Student: The target is a homeobox domain-containing protein from Meloidogyne incognita.

Target sequence: MFSEKSLISLLEHRFSEQKYLASTERALLASQLKIRDGQVKTWFQNRRTKWRRKIDEEESKKKSERK

Starting minibinder: SLDGLDEDQRENAIALLLMVLISRLERLIRRARAAGDRRAARRYRRQLRRAARTLREFFRAAGLPPTEEDIAIYRRAAQ

All structures, and whether binding goes up or down, are computed predictions that no measurement has confirmed.

What happens with N12H and L17I, in the binder's first helix?

Tutor: Predicted affinity falls sharply, so the starting design stays the parent. Binder Asn12 hydrogen-bonds to target Glu12, Lys50 and Trp43, whereas histidine only rests against target Trp43 and Arg47. Binder residue 17 meets target Glu4 either way, and binder Ser23 loses its bond to the backbone of target Arg36. A ring may fit poorly at position 12, but the two replacements cannot be judged separately.

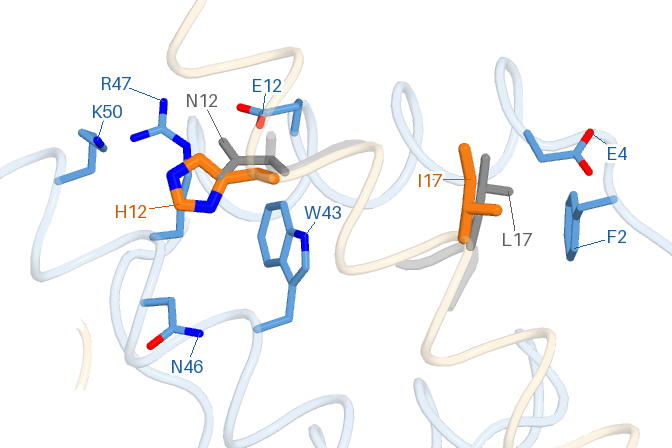
N12H and L17I near target Glu4, Glu12, Trp43 and Lys50, with old side chains gray, new ones orange and target residues blue. In every panel, a dashed line is a polar contact in that particular model; the description keeps to bonds found in a majority of the models.

Student: What about E11K and A13G, in the same helix?

Tutor: This variant ranks far worse and cannot be placed reliably on the target. In the parent, Glu11 forms a salt bridge with target Lys50, and Ala13 sits against target Ile8. Lysine would turn that attraction into repulsion, while glycine removes a small nonpolar contact and tends to loosen helices. Either could contribute.

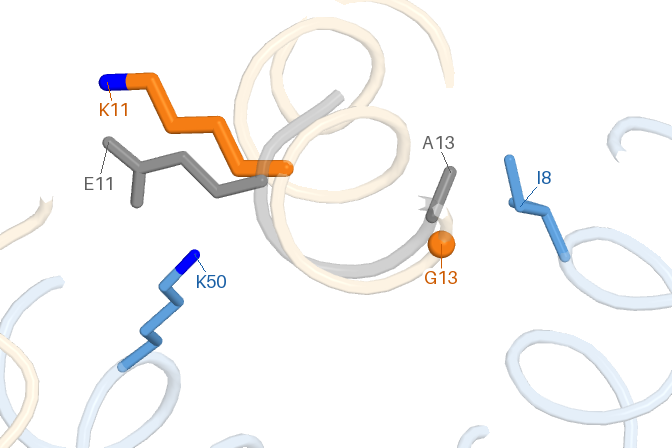
E11K and A13G beside target Ile8 and Lys50.

Student: And E11R, together with R76F in the third helix?

Tutor: That is a large predicted loss. Neither new side chain holds a lasting contact with the target. Binder Arg76 lies against target Arg36, so replacing it removes a like-charge pairing, and binder Glu69 gains a salt bridge to that arginine. However, the bridge from position 11 to target Lys50 disappears. Both charge reversals there accompany losses, suggesting that an acid suits the site.

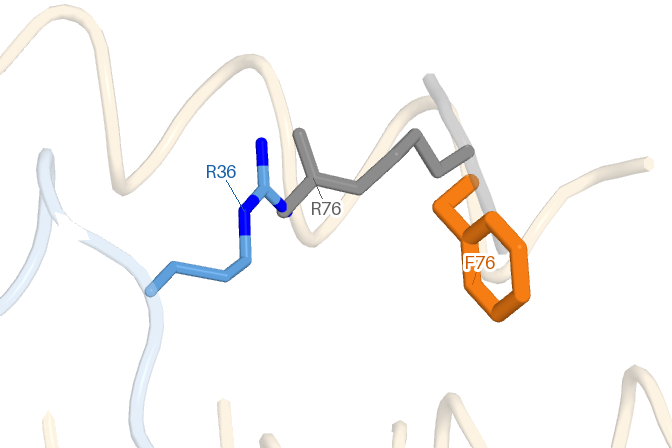
R76F beside target Arg36.

Student: How do V20I in the first helix and D70Q in the third fare?

Tutor: Predicted affinity rises, and this variant becomes the parent. Binder Ile20 keeps valine's contact with target Ile35 while offering more nonpolar surface. Binder Gln70 reaches target Thr42, where aspartate has no consistent partner. Elsewhere, binder Asp8 gains a salt bridge to target Lys50, and binder Gln9 meets target Glu12. Either replacement may be responsible. Binder Asn12 loses its hydrogen bonds here too, so their absence alone probably does not explain the N12H variant.

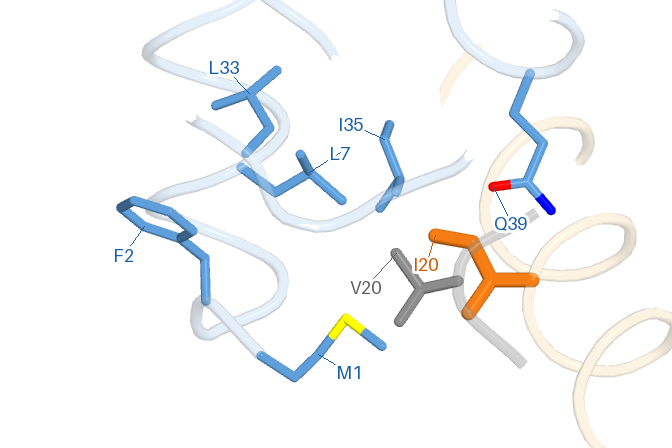
V20I among target Leu7, Leu33, Ile35 and Gln39.

Student: What follows from A62L in the second helix and E69W in the third?

Tutor: The pair is predicted to destabilize the complex greatly, leaving no trustworthy arrangement. The parent's Glu69 forms a salt bridge with target Arg36 and lies against target Gly38. Tryptophan would remove the charge and put a large ring close to the target's backbone. Binder Ala62 bonds to target Arg53 through its backbone, which leucine could in principle also do, so E69W is the likelier cause, though it is not isolated.

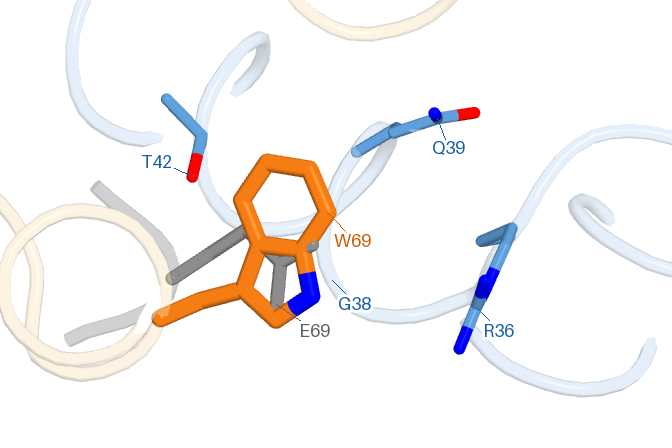
E69W near target Arg36, Gly38, Gln39 and Thr42.

Student: Suppose the binder takes L16R in the first helix and G63Q in the loop after the second.

Tutor: It is far inferior by the score, and its position on the target becomes uncertain. Binder Leu16 nestles among target Leu7, Gln39 and Trp43, a largely nonpolar setting where burying a charge should be costly. Binder Gly63 makes a backbone hydrogen bond to target Arg53, possibly using a loop shape that glutamine adopts less easily.

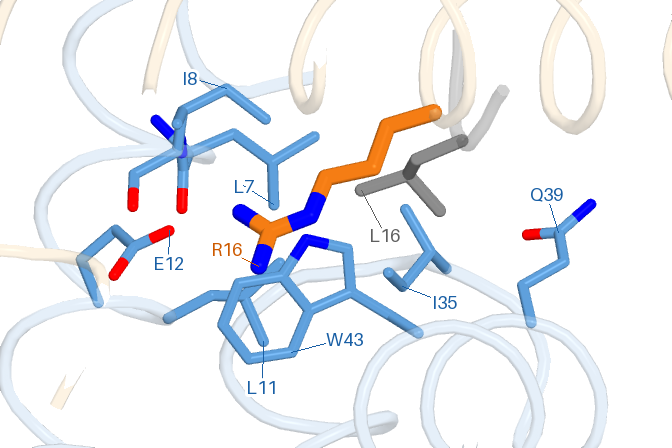
L16R, laid onto the earlier design's pose, among target Leu7, Ile8, Gln39 and Trp43.

Student: What do D8E and N12F do in the first helix?

Tutor: They bring a steep predicted loss. The longer acid at binder position 8 pairs with target Arg47 instead of Lys50. Binder Phe12 spreads across target Trp43, Asn46, Arg47 and Lys50, a broader patch than asparagine covers. More contact need not help: the ring may shield polar groups from water without offering them hydrogen bonds, or the shifted salt bridge may be less useful.

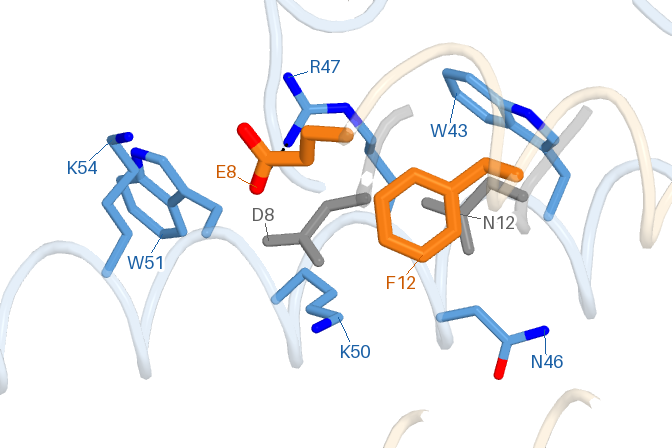
D8E and N12F near target Trp43, Asn46, Arg47 and Lys50.

Student: How about I20Y with the loop replacement L64Q?

Tutor: Predicted affinity falls a long way, and no dependable binding geometry emerges. In the parent, Ile20 touches target Ile35, and Leu64 lies across target Asn46 and Thr49. Tyrosine may be too bulky for a site that accepts valine and isoleucine, while glutamine would weaken the loop's nonpolar packing.

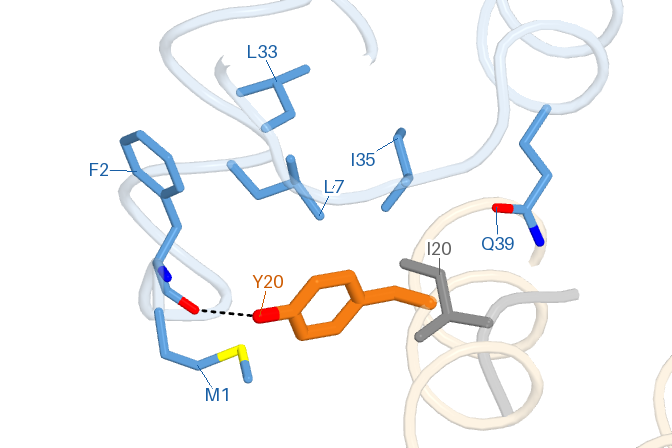
I20Y among target Leu7, Leu33, Ile35 and Gln39.

Student: And F58Q with A62Y, both in the second helix?

Tutor: This variant ranks better and is carried forward as the parent. Binder Tyr62 retains the backbone bond to target Arg53, and it both leans on and hydrogen-bonds to target Lys50. Binder position 58 has no persistent target partner before or after. Binder Asp8 loses its bridge to that lysine, but binder Asp6 gains one to target Lys54, and binder Asn12 bonds to the backbone of target Trp43. Tyrosine's new contacts plausibly help, although F58Q could act indirectly.

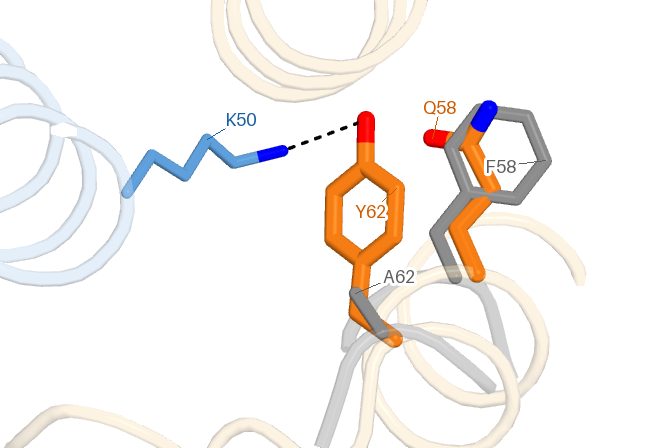
F58Q and A62Y with target Lys50.

Student: What comes of M19E in the first helix and L64E in the loop?

Tutor: They are predicted to destabilize the complex substantially. Binder Glu19 keeps the backbone bond to target Gln39 and the contact with target Thr42, but loses methionine's packing against that glutamine. Binder Glu64 trades contacts with target Asn46 and Thr49 for a salt bridge to target Arg53. The hydrogen bonds from binder Tyr62 to target Lys50 and from binder Gly63 to target Arg53 also vanish. The new charge pair apparently cannot repay these losses.

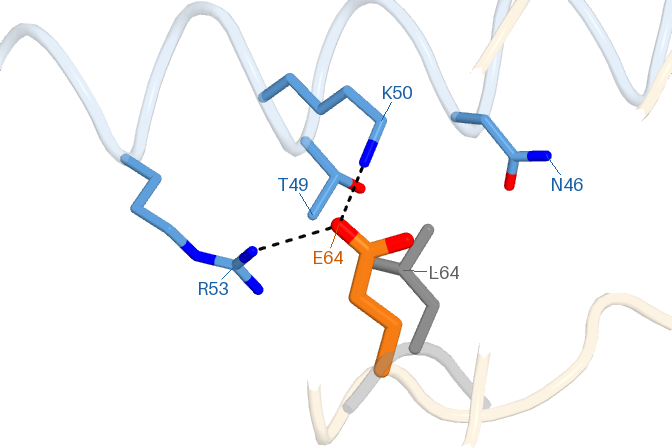
L64E near target Asn46, Thr49, Lys50 and Arg53.

Student: What about the neighbouring replacements L16Y and L17F?

Tutor: The variant ranks far below the parent, with no convincing placement on the target. Binder Leu16 normally fits against target Leu7, Gln39 and Trp43, and binder Leu17 against target Glu4. Aromatic rings preserve much of the nonpolar character but are larger and flatter, so shape probably matters along this face.

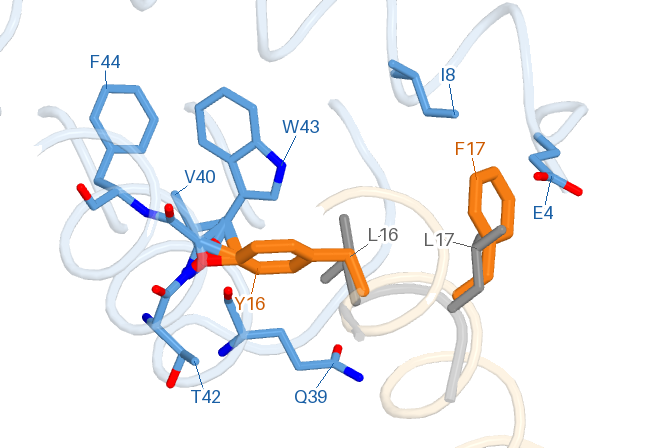
L16Y and L17F near target Glu4, Ile8, Gln39 and Trp43.

Student: How does the binder respond to T67Q in the loop and E69S just beyond it?

Tutor: It is inferior by the score, so the parent stays. Binder Thr67 touches and hydrogen-bonds to target Thr42, whereas glutamine only grazes target Thr42, Gln45 and Asn46. Binder Ser69 picks up a bond to that threonine but gives up glutamate's contact with target Gly38. Binder Tyr62 also loses its hydrogen bond to target Lys50. Looser packing around the loop may explain the decline.

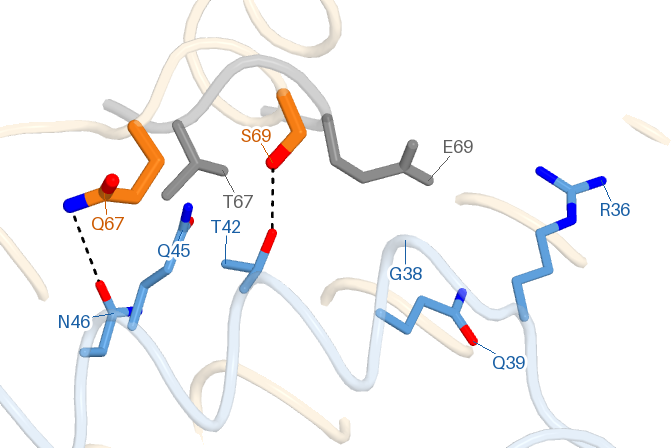
T67Q and E69S near target Gly38, Thr42, Gln45 and Asn46.

Student: What is the result of A15L in the first helix with Y62N?

Tutor: It is a predicted gain, giving a new parent. Binder Asn62 gives up the ring's packing but keeps the hydrogen bond to target Lys50 and the backbone bond to target Arg53, so a ring appears unnecessary. Binder Leu15 just brushes target Asn46, which alanine does not engage. Binder Asn12 also meets that asparagine, and binder Asp8 recovers its salt bridge to target Lys50. The smaller residue at 62 may leave room for that bridge, but the credit belongs to the pair.

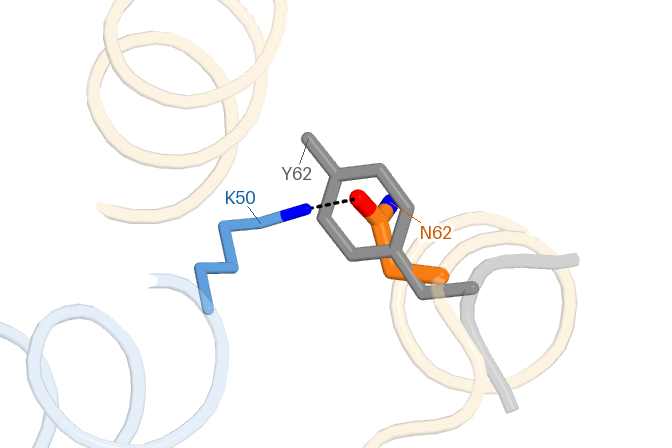
Y62N beside target Lys50.

Student: And S1L at the binder's amino terminus, with L17Q?

Tutor: Predicted affinity falls markedly. Binder residue 1 moves from faint contact with target Glu4 and Lys5 to equally faint contact with target Ser9. Binder Gln17 only skims target Glu4, where leucine sits firmly. That weakened packing may matter, but such small contact changes do not fully explain so large a loss.

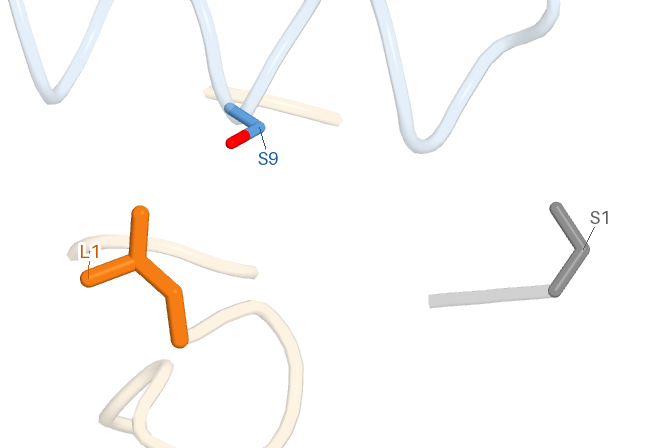
S1L near target Ser9, with the old binder laid onto the new pose.

Student: What if T67Q is paired with E26W in the first helix?

Tutor: The ranking is essentially unchanged, and the parent is retained. Binder Glu26 is only marginally in touch with target Arg36, and tryptophan finds no regular partner. Binder Gln67 exchanges threonine's hydrogen bond to target Thr42 for packing against target Thr42 and Gln45. This tolerance hints that E69S drives the loss in the earlier T67Q variant, although the parents differ.

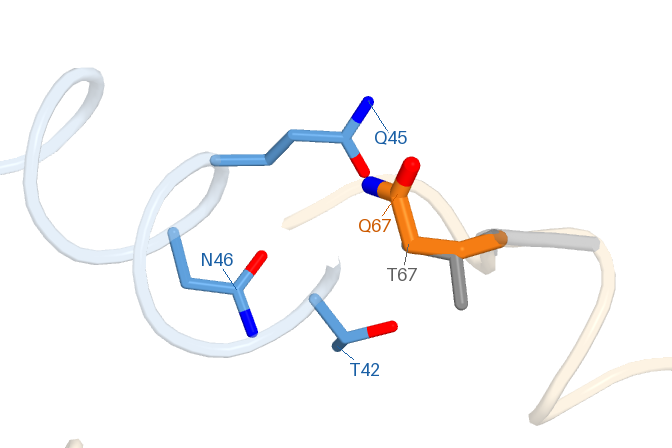
T67Q beside target Thr42, Gln45 and Asn46.

Student: How do L16P and E69A turn out?

Tutor: They give a heavy predicted loss, and the complex cannot be modelled with confidence. Proline lacks the backbone hydrogen a helix needs, and it would remove binder Leu16's fit against target Leu7, Gln39 and Trp43. Alanine cannot reproduce binder Glu69's salt bridge to target Arg36. Both are plausible causes.

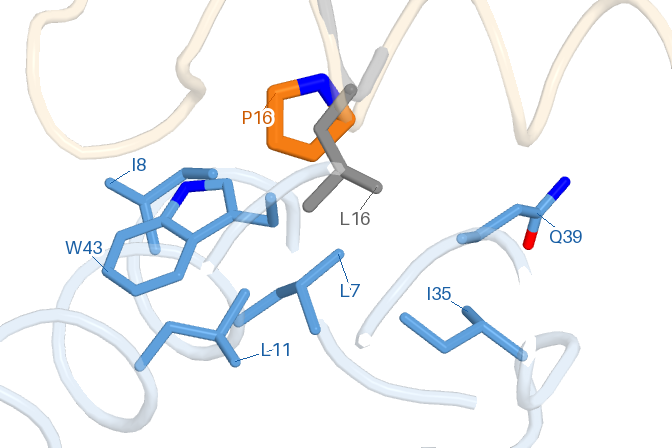
L16P, laid onto the earlier design's pose, among target Leu7, Ile8, Gln39 and Trp43.

Student: What about N12Y and M19L?

Tutor: This variant ranks much worse, with its docking unresolved. Binder Asn12 bonds to the backbone of target Trp43 and fits against that residue and target Asn46, a space tyrosine may overcrowd. Branched leucine may also follow target Gln39 and Thr42 less well than the binder's flexible Met19.

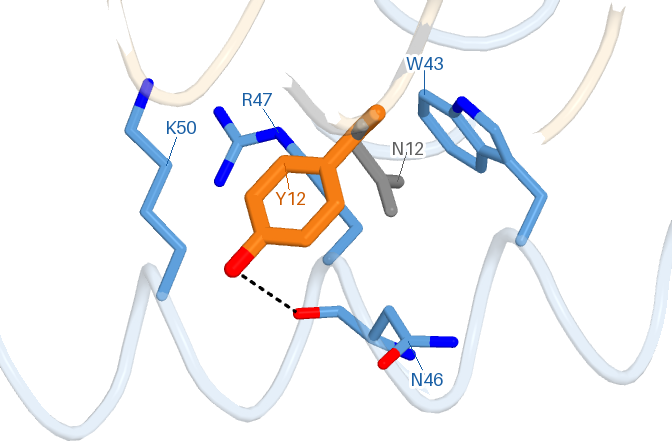
N12Y near target Trp43, Asn46, Arg47 and Lys50.

Student: Which design is best overall?

Tutor: The one carrying A15L, V20I, F58Q, A62N and D70Q relative to the start. It ranks far better than the starting design, and its interface is predicted with confidence.

Final sequence: SLDGLDEDQRENAILLLLMILISRLERLIRRARAAGDRRAARRYRRQLRRAARTLREQFRANGLPPTEEQIAIYRRAAQ

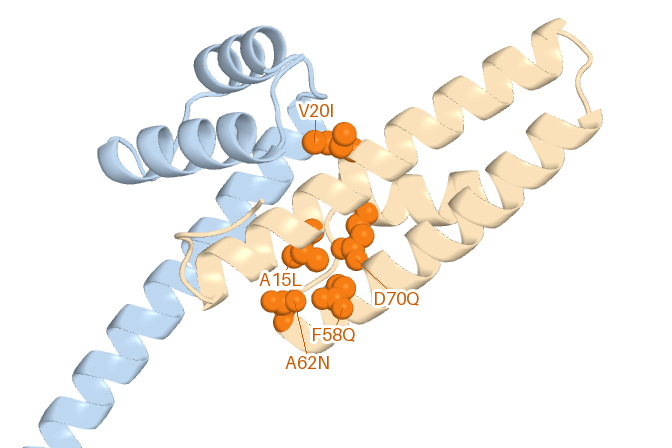
The whole final complex, with the target pale blue, the binder pale orange and side chains that differ from the start as orange spheres.

Student: So what does this target want from a binder?

Tutor: The replacements come in pairs, so individual preferences are inferences. The predictions favor a nonaromatic, hydrophobic face on the binder's first helix: Leu16 against target Leu7 and Trp43, Leu17 against target Glu4, Met19 across target Gln39 and Thr42, and Ile20 against target Ile35. Binder position 12 seems best as a compact, polar asparagine.

Around that face, they favor binder acids opposite the target's positive charges: Asp6 for Lys54, Asp8 and Glu11 for Lys50, and Glu69 for Arg36. They also favor a side chain at binder position 62 that hydrogen-bonds to target Lys50, followed by Gly63 bonding to target Arg53 and Leu64 covering target Asn46 and Thr49.

In the binder, the predictions argue against positive charge at 11, rings at 12, charged, aromatic or helix-breaking residues at 16, tyrosine at 20, polar replacements at 64, and giving up Leu17, Met19 or Glu69.